# Nanobody design against Gloeobacter Gll0323

Target, the Gll0323 protein: MLTVDEQKHPIYYLLFDGTPTAQDTEAHLASWERWLSEGESFGVIQRQVGVEAGEGKPPKEGHKLEVDFFRRNRPRIAGLCFGVAVVLDSEAMLDKWQPLAAKAIENMVGCTGRAFGTVAEAVQWLEERQIAAPPIEAAPGEHR

Starting nanobody (numbered sequentially, like the target): EVQLVESGGGLVQAGGSLRLSCVASGIDSDDFFFAWYRQPPGNERDWVATIIDDYTVYADSVKGRFTVSRDNAKNTLYLQMNSLEPEDTATYYCWDEFNGIWGQGTLVTVSS

Backbone model:
Amino acid sequence: MLTVDEQKHPIYYLLFDGTPTAQDTEAHLASWERWLSEGESFGVIQRQVGVEAGEGKPPKEGHKLEVDFFRRNRPRIAGLCFGVAVVLDSEAMLDKWQPLAAKAIENMVGCTGRAFGTVAEAVQWLEERQIAAPPIEAAPGEHR
Amino acid sequence: EVQLVESGGGLVQAGGSLRLSCVASGIDSDDFFFAWYRQPPGNERDWVATIIDDYTVYADSVKGRFTVSRDNAKNTLYLQMNSLEPEDTATYYCWDEFNGIWGQGTLVTVSS
Repeated sequence: MLTVDEQKHPIYYLLFDGTPTAQDTEAHLASWERWLSEGESFGVIQRQVGVEAGEGKPPKEGHKLEVDFFRRNRPRIAGLCFGVAVVLDSEAMLDKWQPLAAKAIENMVGCTGRAFGTVAEAVQWLEERQIAAPPIEAAPGEHR
Repeated sequence: EVQLVESGGGLVQAGGSLRLSCVASGIDSDDFFFAWYRQPPGNERDWVATIIDDYTVYADSVKGRFTVSRDNAKNTLYLQMNSLEPEDTATYYCWDEFNGIWGQGTLVTVSS
């Protein structure tokens, strides 16, 4: 099940609870398309819970749709997404994947990425990146 | 058309070594994002190792014994397996993360 929380605009929160379904993949990509279409810079926090310990299973149906979407949209993502933070809830997961996470996010999504052990750290990092990002011209009347 | 072909599997005694190859053809991207998986008899496919460009990470069960490398000129991914144990018996698969493609697998049997 995917939960999308946009309350801390322009930092968006994605929570995947358990193994993603085809519907979760559709909602995930629809959210990215909406954020990219708005034309304002944004950051993303992605967190996975409810998956059993050990290595994740190989992706199946949803994987190609995600890869195709992110490859097709790399220029838009590079221009608008100031970062993707992945939250890894266990120390073991963080130790294993943190050195790889930035490269994986850059290769698959096309923006700066980093892994964290807590949501609070992820938020702080993204807020720092938001401040450092160049201003983007806003549509009239939508941002002040 | 993207294809992955694994080779180098076979029968080996415990404590022995094998080197698996995965030859990629039809690749039209400069990104190098691959993984090795293995499927023990009667079990699901388990992750073994991942390589992105020159950065590698390993499952705990193989760390220190297995090494992933690549040959850019040949579009070939290698898995060097040392100090093999009977629990390493599995069909080994190469996975191209960027194209979402599996190889057909190569069988490794480790005997006591």

All structures and effects described here were predicted, and none rests on a binding measurement.

## CDR1 and CDR2

The first candidate carried F33Y and D53N. In the starting design, which served as the reference, F33 lay against target A104 and M108, while D53 grazed target N107. With these mutations, predicted binding came out far weaker. No reliable complex emerged, so neither the added hydroxyl nor the lost charge could be singled out.

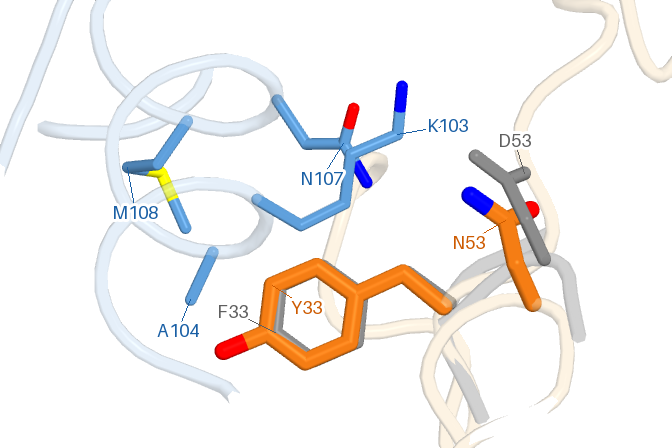
F33Y and D53N near target K103, A104, N107 and M108, with old side chains in gray, new ones in orange and target residues in blue. These views use one predicted model apiece and draw its polar contacts as dashes; the discussion ignores those that don't recur across predictions.

F33I came next, paired with I52A at a residue that packed against target L100, K103 and A104. Following these changes, the nanobody was predicted to bind far more weakly. Again the model could not place it with confidence. Shrinking two side chains that faced the same helix may have removed too much hydrophobic surface.

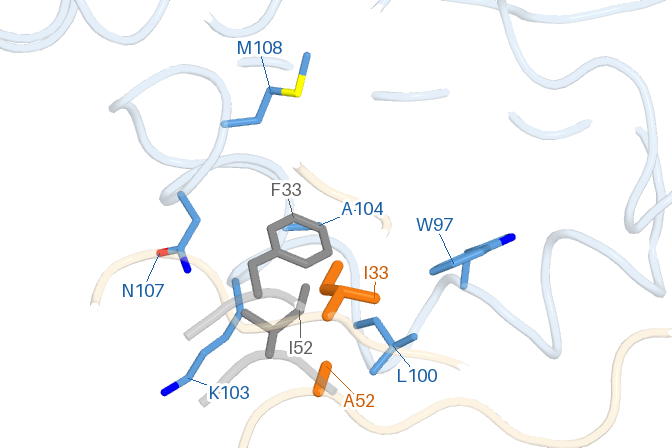
F33I and I52A with target W97, L100, K103, A104, N107 and M108.

## The CDR2 flank and CDR3

Y55E and F98M replaced two aromatic residues. Binder Y55 had rested on target L100 and K103, and F98 on target R71, N107 and M108. The takeaway for this pair was a large improvement in predicted binding, and it became the reference. The new glutamate still touched L100, while M98 kept N107 and made a backbone hydrogen bond with R71. Binder T50 also reached target W97, and binder D60 gained a backbone hydrogen bond with target E55. A flexible methionine may have let CDR3 settle better, and an acid plausibly suited the nearby lysines, but the two contributions were not separated.

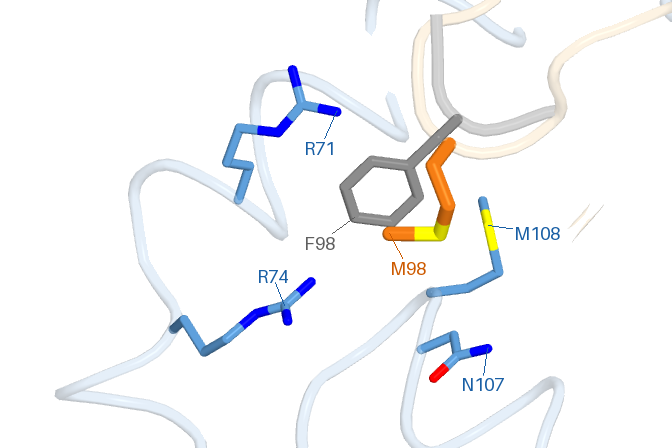
F98M with target R71, R74, N107 and M108.

F33W enlarged the ring over target A104 and M108, and V57A trimmed a side chain touching target K96, W97 and L100. With both, computed binding was about equal to that of the reference, which stayed in place. W33 kept the same partners, and A57 held W97 and L100 but left K96. The larger ring apparently fitted without finding anything new to grip.

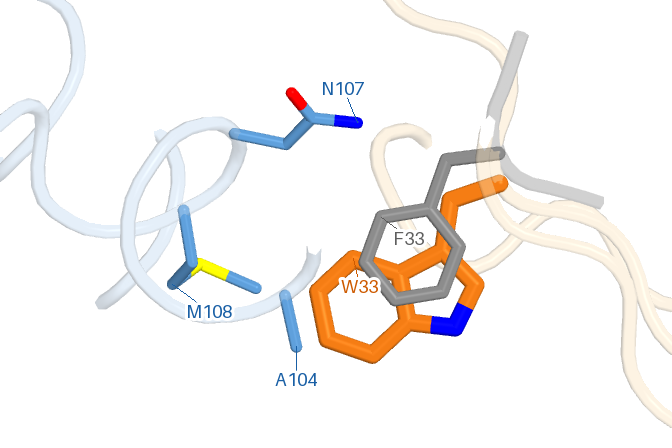
F33W with target A104, N107 and M108.

W95F altered the residue lying on target P59 and H63, and M98F restored the original ring in place of the methionine by target R71 and N107. Following this pair, modelled binding was weaker. F95 still reached P59 and H63, but F98 packed against R71 without the backbone hydrogen bond, and binder E97 lost its hold on H63. Either change could have disturbed the seating of CDR3.

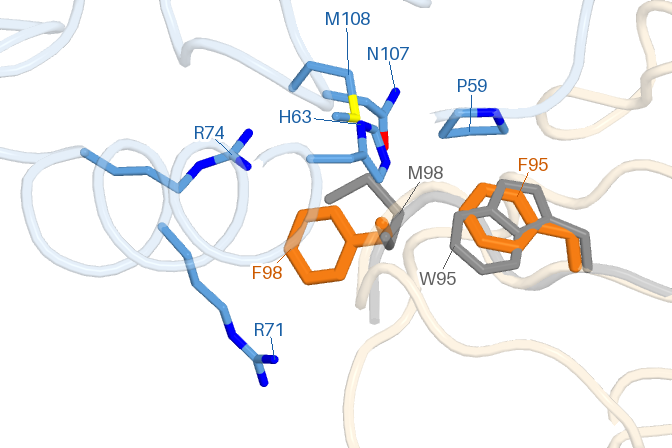
W95F and M98F with target P59, H63, R71, R74, N107 and M108.

V57A returned, this time with T56V. Binder T56 had only brushed target L100, whereas V57 sat against K96, W97 and L100. The result was an improvement in predicted binding, and both mutations were carried forward. V56 remained marginal and A57 kept W97 and L100, while binder F33 picked up target N107 and binder W47 picked up target G56. Since V57A had brought no net gain beside F33W, T56V may have mattered, perhaps by supporting the local strand conformation, which valine tends to favor.

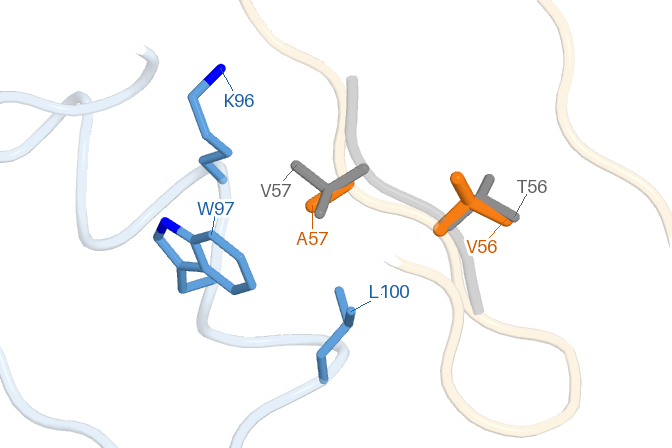
T56V and V57A with target K96, W97 and L100.

A57F and W95N changed the alanine on target W97 and L100 and the tryptophan on target P59 and H63. With them, predicted binding came out far weaker than for the reference. The nanobody shifted: F57 moved onto target P99, L100 and K103, N95 only skimmed target K57, and binder Y37 lost target P58 and P59. Probably the ring was too bulky for the space beside W97, the asparagine too small and polar to replace tryptophan, or both.

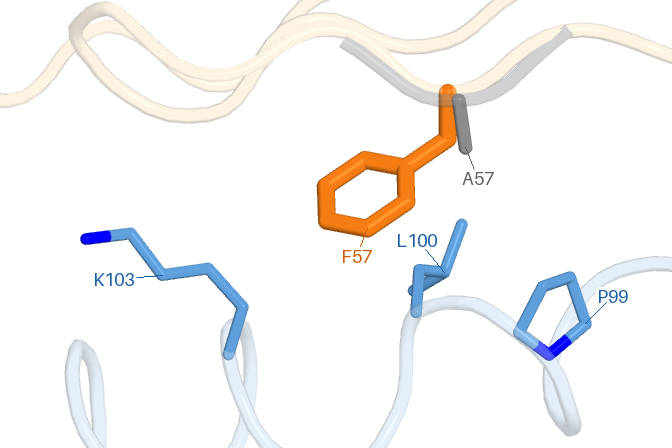
A57F with target P99, L100 and K103, with the old binder laid onto the new pose.

## The polar rim and the residues beside it

D53N was next combined with N99R. By now binder D53 formed a salt bridge with target K103, and N99 lightly touched target K64 and R71. Following these mutations, the binder was expected to bind much more weakly. N53 lost the bridge and hardly met K103, while R99 only grazed K64. Both changes made the binder more positive opposite basic target residues, a likely electrostatic penalty.

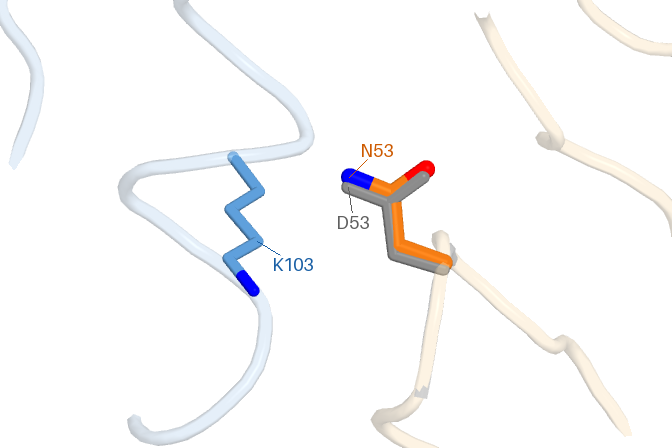
D53N with target K103.

D31S shortened a residue resting on target N107, and I52Q altered the contact with target L100, K103 and A104. The outcome was a steep deterioration in predicted binding. No trustworthy pose was obtained. Burying a polar amide against leucine and alanine would be costly, though the serine may have contributed too.

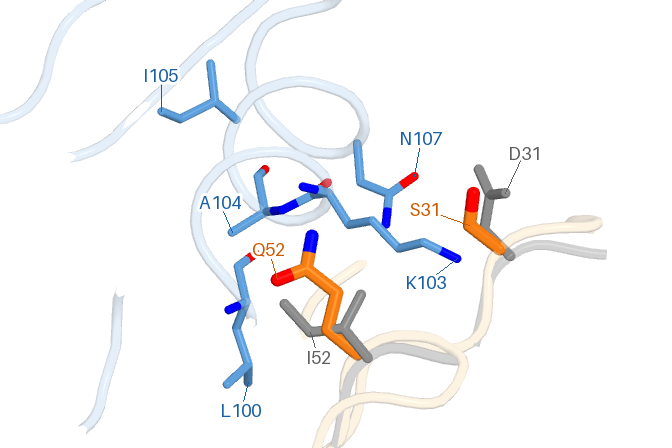
I52Q and D31S laid onto the earlier design's pose, with target L100, K103, A104, I105 and N107.

Another candidate carried D31F, at the same N107 contact, and G100S, where the binder's glycine had scarcely reached target H63. With these, modelled binding roughly matched the reference, and they were not kept. F31 still lay against N107 and S100 reached target K64, but binder F33 lost target M108. That a ring could stand in for an acid suggested that position 31 was permissive.

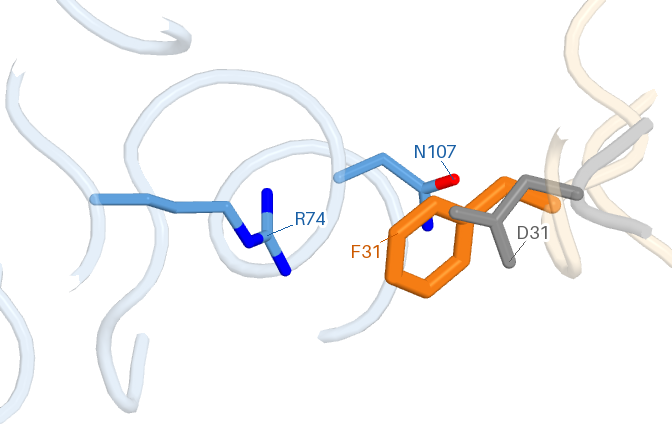
D31F with target R74 and N107.

D31S was then paired with W95I, changing the residues on target N107 and on target P59 and H63, respectively. Following this combination, predicted binding was weaker. S31 hydrogen-bonded to N107, but I95 left P59 and made only glancing contact with H63. Binder Y37 also lost P59, and binder E97 lost its backbone hydrogen bond with H63, though it gained another hydrogen bond there. Every candidate that replaced W95 had fared worse, suggesting that the broad indole helped organize this patch.

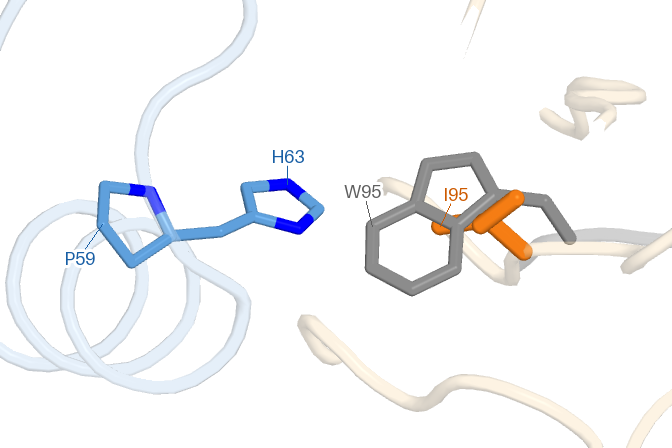
W95I with target P59 and H63.

V56W and N99Y put aromatic rings at two peripheral positions, where V56 had brushed target L100 and N99 had brushed target K64 and R71. The takeaway was that computed binding deteriorated. W56 stayed marginal, Y99 packed against R71, and binder D31 gained a salt bridge with target R74. However, binder D53 lost its bridge with target K103, and binder F33 lost target N107. These mixed changes did not clearly explain the decline.

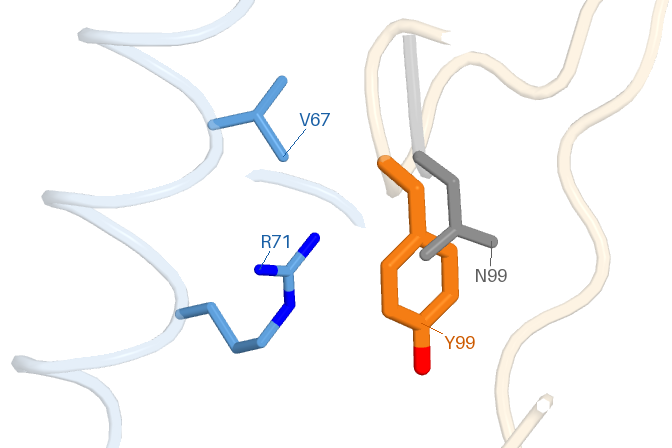
N99Y with target V67 and R71.

D31E lengthened the acid on target N107, alongside F33W at the ring then touching target A104, N107 and M108. With this pair, predicted binding was about level with the reference, which was retained. E31 reached target R74 to form a salt bridge, but W33 gave up N107, and binder E44 lost its salt bridge with target K57. Gains and losses may have cancelled, and exposed ion pairs often add little.

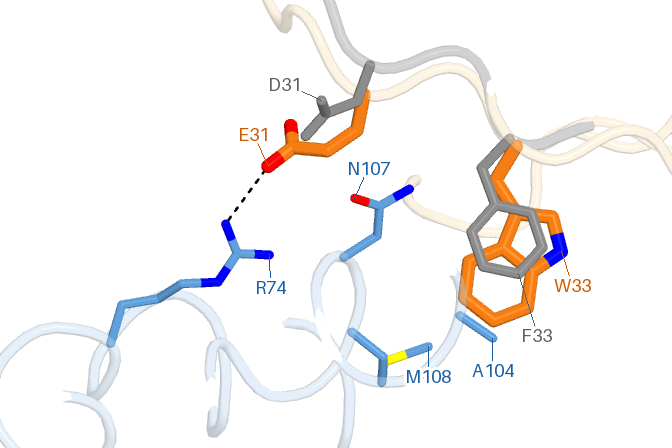
D31E and F33W with target R74, A104, N107 and M108.

## The helix faces at target L100 and H63

I52V shortened the side chain on target L100, K103 and A104, while G100V replaced the glycine that just reached target H63. Following these mutations, the nanobody was predicted to bind more strongly, and it became the reference. V52 kept the isoleucine's partners, and V100 packed against target H63, K64 and V67. Binder E97 added a hydrogen bond to H63. The gain came although binder F33 lost target N107 and M108 and binder D53 lost its salt bridge. New hydrophobic contact at position 100, more extensive than serine had made, was a plausible cause, but neither valine was tested alone.

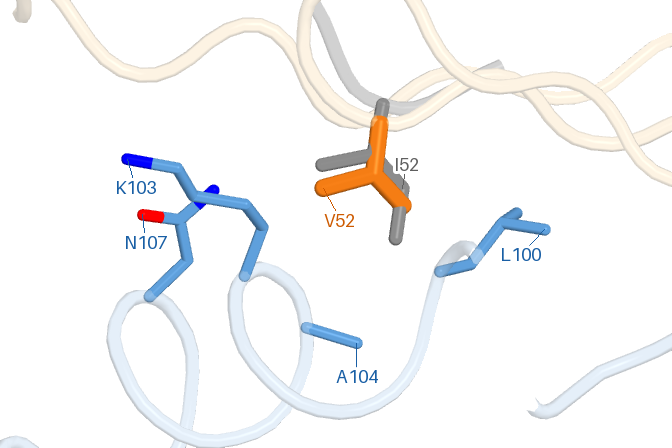
I52V with target L100, K103, A104 and N107.

V52R and D53P changed the valine on target L100, K103 and A104 and the aspartate still lying against K103. The result was a large drop in predicted binding. The model found no dependable arrangement. Arginine would bring bulk and positive charge to a largely nonpolar site beside a lysine, and proline could distort the CDR2 turn.

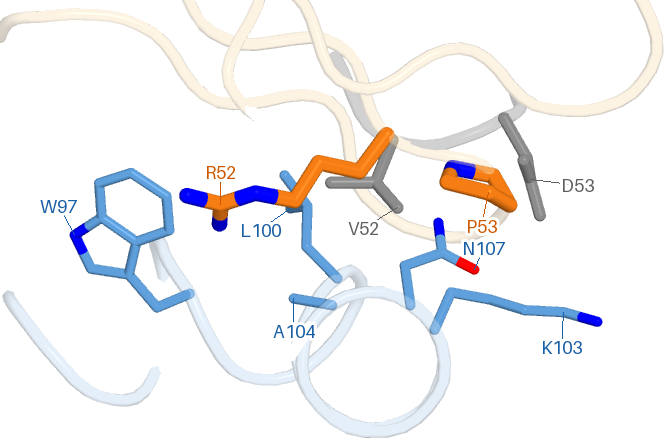
V52R and D53P laid onto the earlier design's pose, with target W97, L100, K103, A104 and N107.

V52F and D53M put larger hydrophobic residues at those same contacts with target L100, K103 and A104. With them, modelled binding came out far weaker than for the reference. F52 left L100 and A104 for K103 and N107, M53 had no stable partner, and binder E97 lost target H63. The ring was probably too large for the valine's site, although removing the acid may also have hurt.

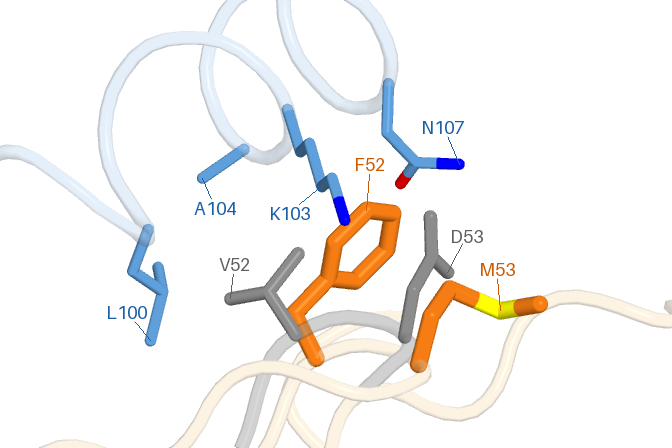
V52F and D53M with target L100, K103, A104 and N107.

## The whole interface

The best design carried I52V, Y55E, T56V, V57A, F98M and G100V. It was predicted to bind far more strongly than the starting nanobody, with a confidently modelled interface.

Its sequence: EVQLVESGGGLVQAGGSLRLSCVASGIDSDDFFFAWYRQPPGNERDWVATIVDDEVAYADSVKGRFTVSRDNAKNTLYLQMNSLEPEDTATYYCWDEMNVIWGQGTLVTVSS

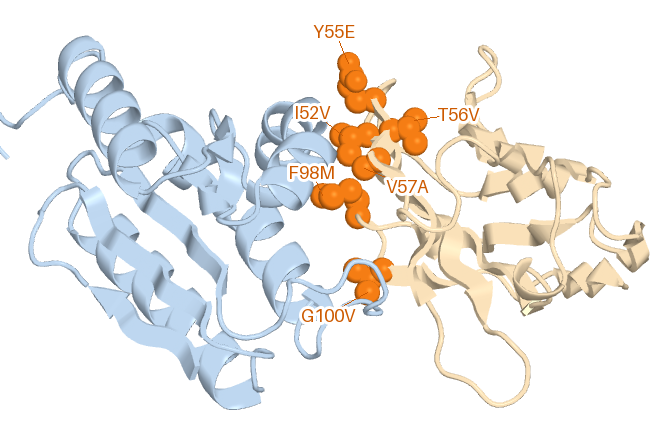
The final complex, with the target in pale blue, the binder in pale orange and side chains that differ from the start as orange spheres.

On the target's K96–M108 stretch, the predictions favored compact side chains: a branched aliphatic residue at binder position 52 over L100 and A104, and alanine or valine at 57 beside W97. Phenylalanine or tryptophan served at 33. The best design also had glutamate at 55, valine at 56 and aspartate at 53, next to target K103. Every candidate that replaced D53 fared far worse, although its salt bridge was not always present.

Around target P59 and H63, the predictions favored tryptophan at binder 95, hydrogen bonding from binder E97 and a small hydrophobic residue at 100 that reached target V67. Methionine at 98 went with a backbone hydrogen bond to target R71. The binder's framework completed the interface, with Y37, W47 and W102 against the target's E55–P59 loop and D60 paired with target K96.

The changes to avoid, by these predictions, were smaller residues at binder 95, very small, polar or bulky ones at 52, large rings at 56 or 57, and arginine or tyrosine at 99. Because mutations always came in pairs, these preferences remained inferences, best supported where several candidates agreed.